Fitting a nanobody to a DUF177 protein

This site mixes greasy helix and strand surfaces with acidic side chains, so a binder must cover hydrophobic patches while accommodating nearby charges. The target is a DUF177 domain-containing protein from Hansschlegelia, possibly one domain of it.

Target: MSDLPLSRPLQVSDVPAEGLEFEILPSEEERKALAAFNEDVISIESFAAKLHVTPLGRNGLRARGRLEAATTRSCSVTLEPFNENVAEDIDVRFVPGASPDDLRDDAPEPLEGGEVDLGVIVGEFFTLGLDPYPRKPGVVFDPPSDEAPESPFAVLKALAKDGSQRDS

Starting nanobody: EVQLVESGGGVVQPGGSLRLSCVASRITYKLGWMAWYRQTPGNQRDWLATIYLFGPTDYADSVKGRFTVSRDNAKNTVYLQMNSLRPEDTALYYCRDRLRGYWGQGTLVTVSS

Predicted starting complex, target first:
């Protein structure tokens, strides 16, 4: 029995030179496991990830694409259910022997065993896309500081009675 | 911009233990696929351990059995428990978000008698 809520292993050697389209459509059971793993996710109504996978160098791969999911969240203020969509772009690179001291933003990840689990990666990006303070629309509360606008000017602009500014 | 923040470094005698923590500077940033690295002056950064959101972990041979990576998702925190510390473990320790490429500024661990 796997402890992973979502797993889609891919052998790098199975990726053709022209690449392949790798679609991840979690089953009902996998969506339940993903929801149970994440606090304040009541259910996942739909979930799809579409990845274009290409060879990277001799024995690596690059996976690029997007996930979209529709979730039912529990409002962090009222506990009432509401819908929230998650959409995340994915671009990951794996290369055997990749140097961990390569500090470039696009540096590839090390690859061992010739296999990448794209389900784990998609599950991680889903988690990155969740709002940690889910709020039912129209509910206002005193949020943590980074939920507020980062600029005092943005806050003042939002509160202005004549907030419209001509910007042509 | 998100910054990762390591803490828990310090000075410890050989054979001692430390637990490092890694958090994000923004409360709205969830930690996912995370890794720990260390660096000594004049040397390359060494990968130590990786932890996936769903529990699987992996370790470099040099620390396997002595270091344990773990996470507390309710606190949005990743840890590195370091036991049986040796002078060669003296380094600046970093956490890294593997999926988005963010790094922390590091926390210093010094192992000396």
């Amino acid at each position: 029995m796997s402890d992973l809520p979502l797993s889609r292993p891919l052998q790098v050697s199975d990726v053709p030179a022209e690449g392949l389209e790798f679609e991840i459509l979690p089953s009902e059971e996998e969506r339940k496991a993903l929801a149970a793993f994440n606090e304040d996710v009541i259910s996942i109504e739909s979930f799809a990830a579409k990845l274009h996978v290409t060879p990277l160098g001799r024995n690596g791969l690059r996976a690029r694409g997007r996930l979209e999911a529709a979730t039912t969240r529990s409002c962090s203020v009222t506990l009432e259910p509401f819908n929230e969509n998650v959409a995340e772009d994915i671009d990951v690179r794996f290369v055997p022997g990749a140097s961990p001291d390569d500090l470039r933003d696009d540096a590839p990840e090390p690859l061992e065993g010739g296999e990448v689990d794209l389900g784990v990666i998609v599950g991680e990006f889903f988690t990155l896309g969740l709002d940690p303070y889910p709020r039912k629309p129209g509910v206002v509360f005193d949020p943590p500081s980074d939920e507020a606008p980062e600029s005092p000017f943005a806050v003042l602009k939002a509160l202005a009675k004549d907030g419209s500014q001509r910007d042509s | 911009e998100v910054q990762l923040v390591e803490s828990g470094g310090g000075v410890v005698q050989p054979g001692g233990s430390l637990r490092l923590s890694c958090v994000a500077s923004r409360i709205t940033y969830k930690l996912g696929w995370m890794a720990w690295y260390r660096q000594t002056p004049g040397n390359q950064r060494d990968w130590l351990a990786t932890i996936y959101l769903f529990g699987p972990t992996d370790y470099a041979d040099s620390v396997k059995g002595r270091f344990t990576v773990s996470r507390d998702n309710a606190k949005n925190t990743v840890y590195l428990q370091m036991n049986s510390l040796r002078p060669e473990d003296t380094a600046l320790y970093y956490c890294r978000d593997r999926l988005r490429g963010y790094w922390g500024q590091g926390t210093l661990v010094t192992v000396s008698s």

All structures here are computed, and every verdict on binding is a prediction from the modeled interface, not a measurement. Numbering is sequential along each chain. Mutations are in the nanobody, and each variant is compared with the current lead, initially the starting design.

1. Q: What do L53Y in CDR2 and R100W in CDR3 do?
A: They give a far poorer predicted binder. Leu53 lies against target Phe37, Glu124 and Thr127, and Arg100 against target Leu128. The aromatic replacements may crowd these helical surfaces, but the variant cannot be placed reliably.

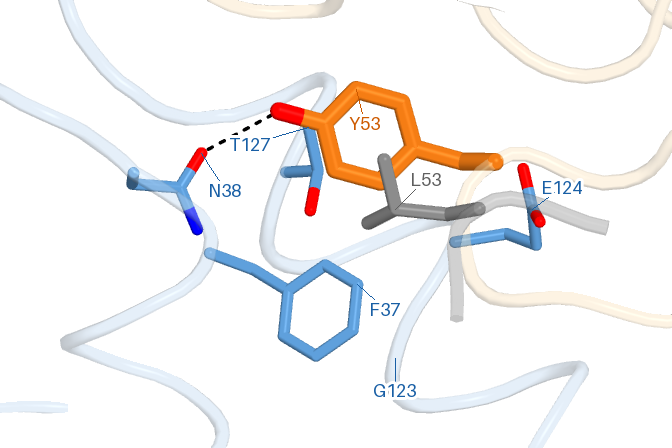
L53Y near target Phe37, Glu124 and Thr127, with the old side chain gray, the new one orange and target residues blue. Throughout, dashed lines are the polar contacts of just the one model drawn; the discussion ignores those that don't recur across predictions.

2. Q: How do Y52S and F54I in CDR2 fare?
A: The variant is a poorer predicted binder, with an uncertain pose. Tyr52 covers target Val120, while Phe54 meets target Pro5, Phe37 and Gly123. Smaller side chains may leave this hydrophobic patch underfilled.

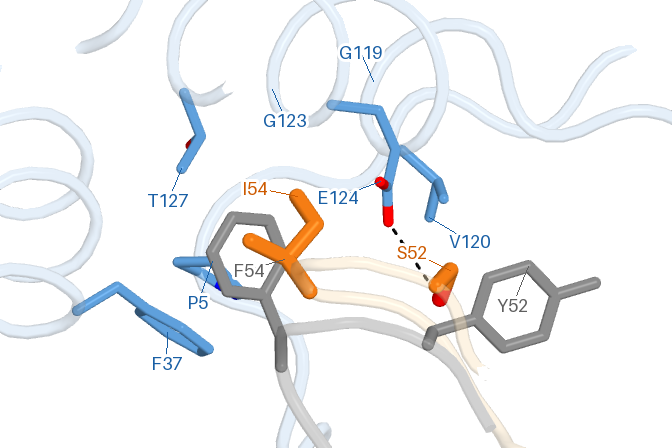
Y52S and F54I near target Pro5, Phe37 and Val120.

3. Q: What about R26K and T28V in CDR1?
A: Predicted binding is about unchanged. Arg26 only grazes target Asp146, and lysine finds no lasting partner. Valine keeps Thr28's contact with target Pro132 but loses Glu147, suggesting these acidic contacts matter little.

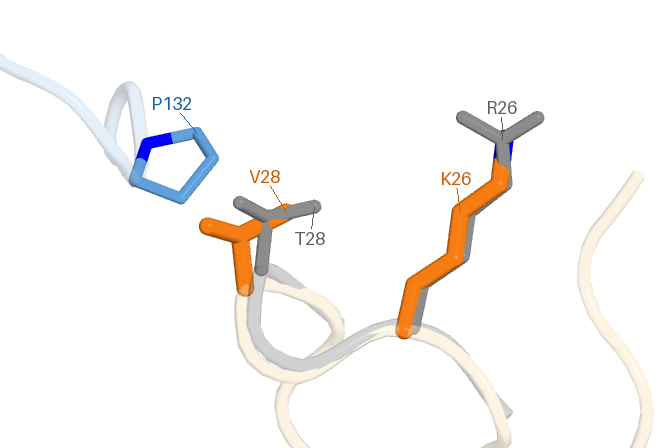
T28V and R26K with target Pro132, the old binder overlaid on the new pose.

4. Q: What follows from G32K in CDR1 with F54L?
A: A poorer predicted binder results, without a dependable pose. Gly32 skims target Glu124 and Leu128. Lysine might pair with the acid but could suit the leucine badly, and Leu54 may cover less than phenylalanine.

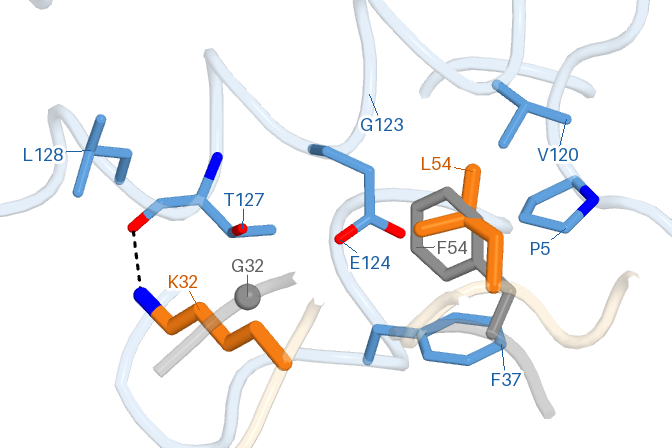
G32K and F54L near target Phe37, Glu124 and Leu128.

5. Q: And I27L in CDR1 with R98W in CDR3?
A: This is a poorer predicted binder, again with an uncertain pose. Ile27 touches target Tyr133 and Pro144, and Arg98 forms a salt bridge with target Glu109. Tryptophan cannot supply that charge, though either mutation could be responsible.

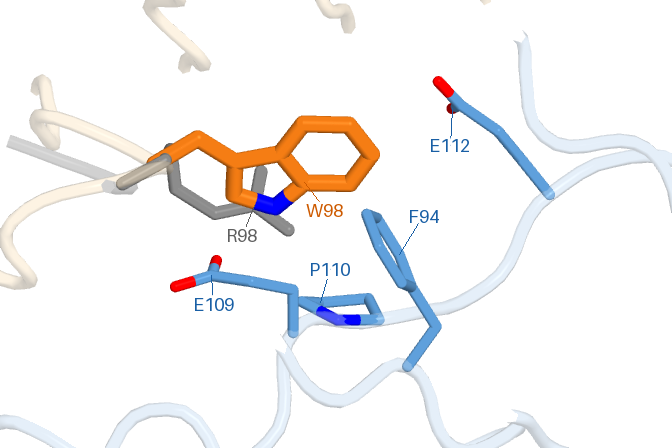
R98W near target Phe94, Glu109 and Pro110.

6. Q: What does G32I do alone?
A: It makes a far better predicted binder, which becomes the current lead. Where glycine offers almost nothing, isoleucine nestles against target Glu124, Thr127 and Leu128, probably filling a gap beside the helix. The pose shifts, and binder Trp33 gains target Val92 while losing Ile121.

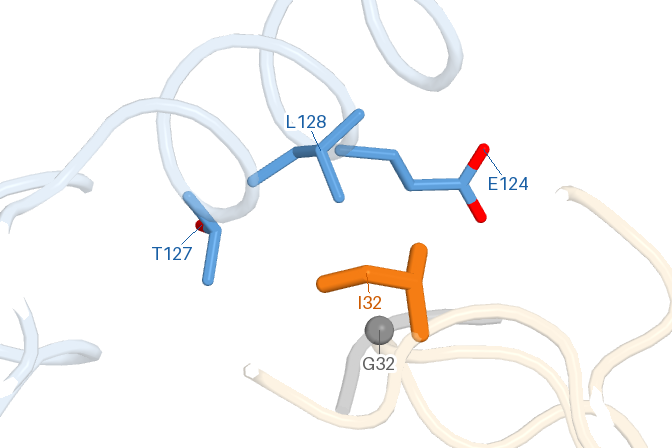
G32I with target Glu124, Thr127 and Leu128.

7. Q: How do I27W and Y29F in CDR1 compare?
A: The pair yields a better predicted binder and is carried forward. Ile27's contact with target Tyr133 goes, and neither new ring has a steady partner, so the benefit may be indirect. As the nanobody shifts, its Lys30 hydrogen-bonds to target Asn38, Trp33 regains target Ile121, and Trp47 reaches target Pro110.

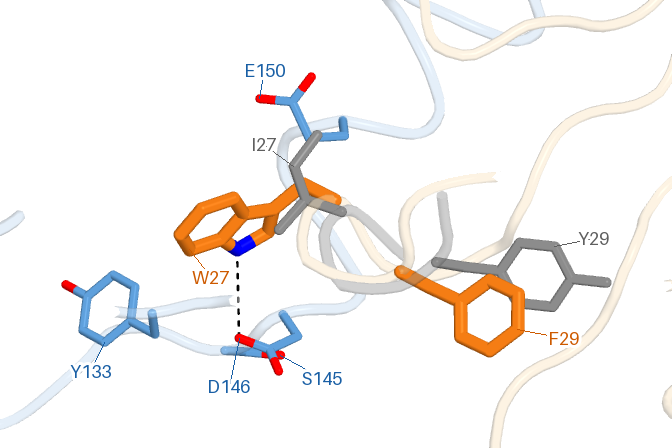
I27W and Y29F near target Tyr133 and Asp146.

8. Q: What happens with W27I plus P56I in CDR2?
A: The result is a poorer predicted binder. Pro56 rests on target Leu4 and Val120, whereas isoleucine holds neither. Position 27 stays without a steady partner, and binder Trp33 loses target Phe94 and Ile121.

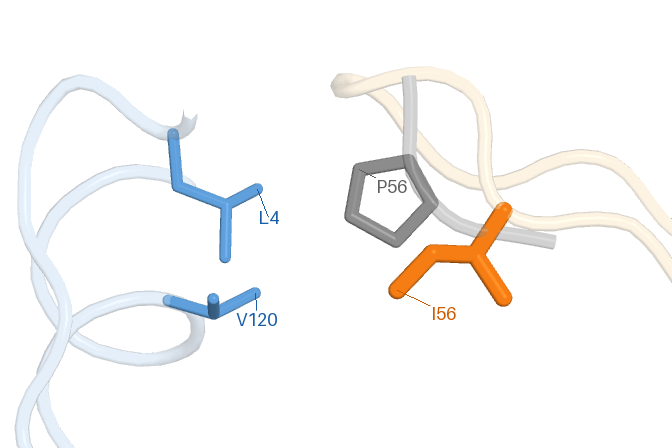
P56I with target Leu4 and Val120.

9. Q: And W27I by itself?
A: This variant is a far poorer predicted binder. Neither side chain holds the target steadily, so direct contacts do not explain it. The three contacts noted as gains in variant 7 disappear, suggesting that tryptophan supports the loop's shape or the binding orientation.

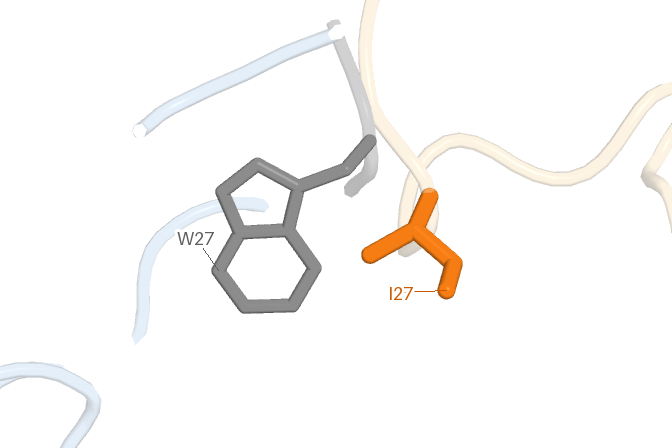
W27I, with the old binder overlaid on the new pose and no target residue close enough to draw.

10. Q: What comes of I32G with F54M?
A: Together they make a far poorer predicted binder. Glycine gives up Ile32's hold on target Glu124, Thr127 and Leu128. Met54 keeps much of phenylalanine's patch, losing target Leu34 and adding Val120. Given variant 6, losing isoleucine is the likelier cause.

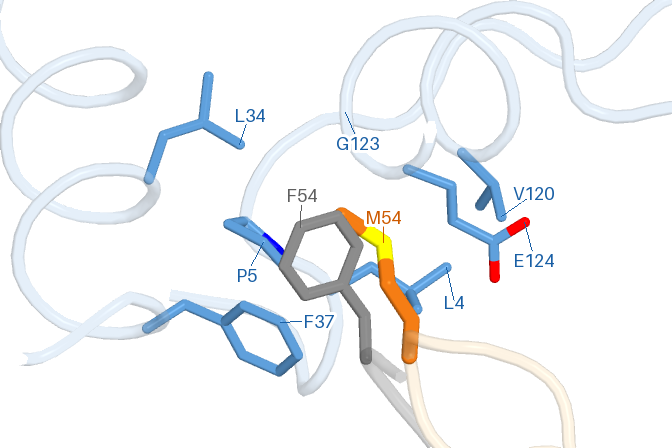
F54M near target Pro5, Leu34, Phe37 and Val120.

11. Q: How does F54M fare alongside P56I?
A: The models give a far poorer predicted binder. Met54 retains target Pro5, Phe37 and Gly123, but Ile56 keeps only Val120 of proline's two partners. The pose moves, separating binder Ile32 from target Glu124.

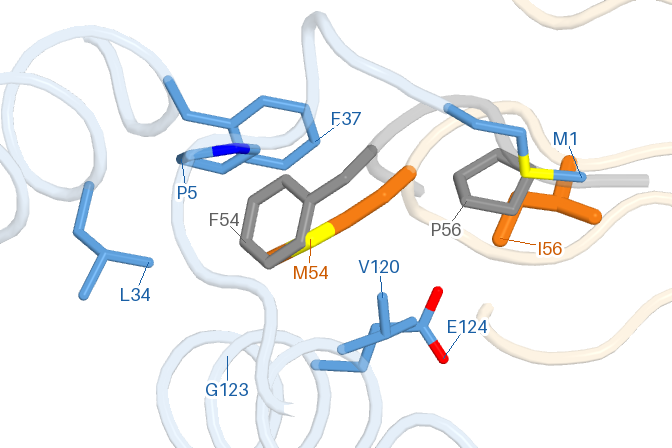
F54M and P56I near target Pro5, Phe37 and Val120.

12. Q: What do R96Y and R98K do in CDR3?
A: The variant is a comparable predicted binder, and the current lead stays. Arg96's salt bridge to target Asp105 and Arg98's to target Glu109 both go. Tyr96 touches target Ala107, Lys98 hydrogen-bonds to its backbone, and binder Thr50 hydrogen-bonds to target Glu109, perhaps compensating.

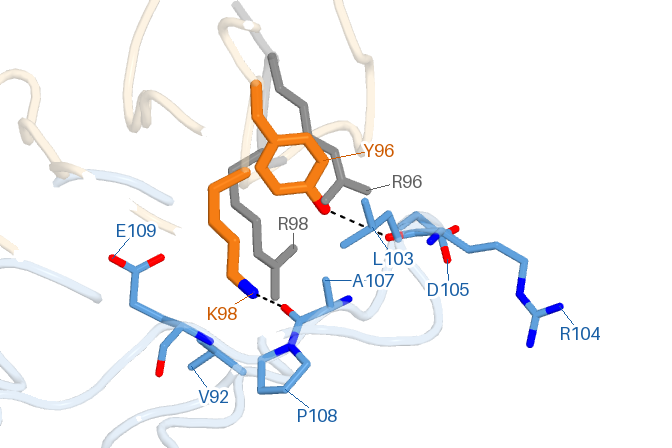
R96Y and R98K near target Asp105, Ala107 and Glu109.

13. Q: What is the effect of P56I alone?
A: It produces a far poorer predicted binder. Isoleucine only brushes target Leu4 and Val120, and the pose shifts. Proline's compact, rigid ring probably shapes CDR2 for this patch. Variant 8 combines this mutation with W27I yet loses less than either alone, so the effects do not simply add.

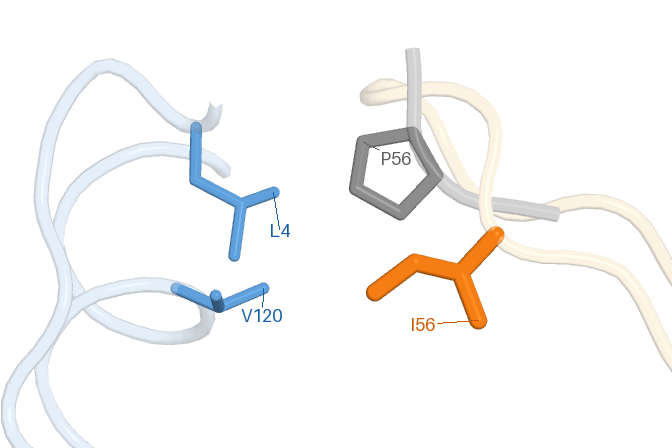
P56I beside target Leu4 and Val120.

14. Q: How does R100L fare?
A: A far poorer predicted binder emerges. Arg100 lies against target Leu128, which leucine scarcely reaches, and binder Trp33 and Tyr52 lose target Ile121 and Val120, respectively. Arginine's long, flexible chain may matter more here than hydrophobicity.

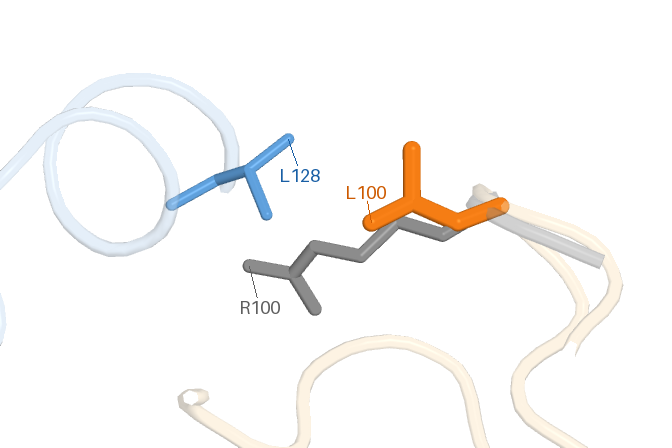
R100L with target Leu128, the old binder overlaid on the new pose.

15. Q: What about F54M with R96G?
A: This is a better predicted binder and the new current lead. Met54 trades target Leu34 for Val120 and keeps the backbone hydrogen bond to target Glu124. Gly96 gives up arginine's links to target Arg104 and Asp105, just grazing Leu103. Flexible methionine may fit the shifted pose well, but neither mutation is tested alone.

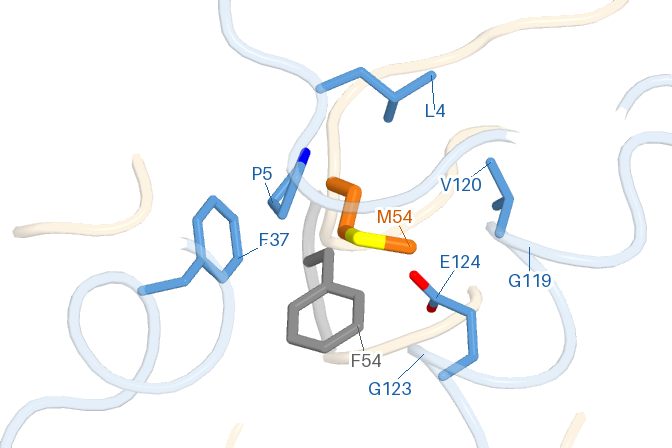
F54M near target Pro5, Phe37, Val120 and Glu124.

16. Q: What do L99M and G101R in CDR3 bring?
A: They make a far poorer predicted binder that cannot be positioned with confidence. Leu99 sits against target Glu124, Phe125 and Leu128, and Gly101 lies near target Leu103. Methionine may fit less snugly, or arginine may lack room.

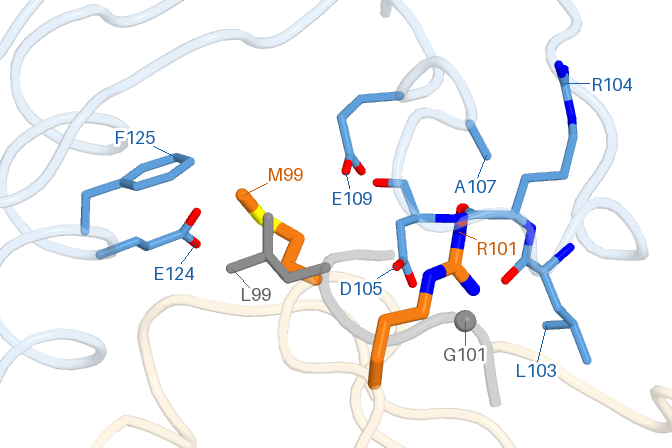
L99M and G101R near target Leu103, Glu124 and Phe125.

17. Q: How do L53F and G96R compare?
A: Predicted binding stays about level, and neither is kept. Phe53 preserves leucine's contacts with target Phe37 and Thr127 and its backbone bond to Glu124, so a ring can fit here. Arg96 again hydrogen-bonds to the backbone of target Arg104, with no evident net benefit.

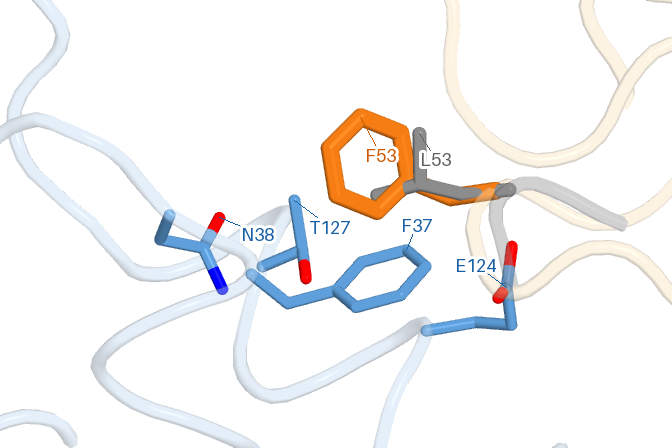
L53F near target Phe37, Glu124 and Thr127.

The best design is variant 15, a far better predicted binder than the start, with a confidently modeled interface. It carries I27W, Y29F, G32I, F54M and R96G.

Final nanobody: EVQLVESGGGVVQPGGSLRLSCVASRWTFKLIWMAWYRQTPGNQRDWLATIYLMGPTDYADSVKGRFTVSRDNAKNTVYLQMNSLRPEDTALYYCGDRLRGYWGQGTLVTVSS

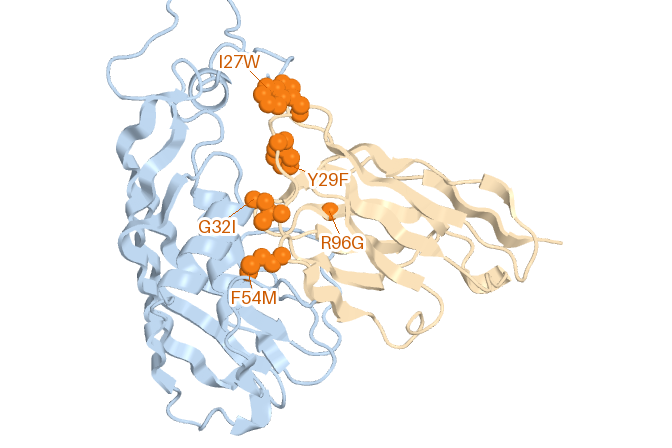
The final complex, with the target pale blue, the binder pale orange and side chains that differ from the start as orange spheres.

The predictions favor hydrophobic cover along the target helix that includes Val120 through Leu128. On the binder, that means isoleucine at 32, leucine or phenylalanine at 53, methionine or phenylalanine at 54, and Trp33, Tyr52 and Leu99 alongside. Backbone hydrogen bonds from binder positions 53 and 54 satisfy target Glu124.

They also favor keeping binder Pro56, Arg100 and Trp27, although the last has only an intermittent partner, target Tyr133, which it touches in the final model. Position 96 appears tolerant, and position 98 accepts arginine or lysine in the combinations tried. The clearest things to avoid are isoleucine at 27 or 56, leucine at 100 and glycine at 32. The other losses in predicted binding come from paired mutations, so their causes remain uncertain.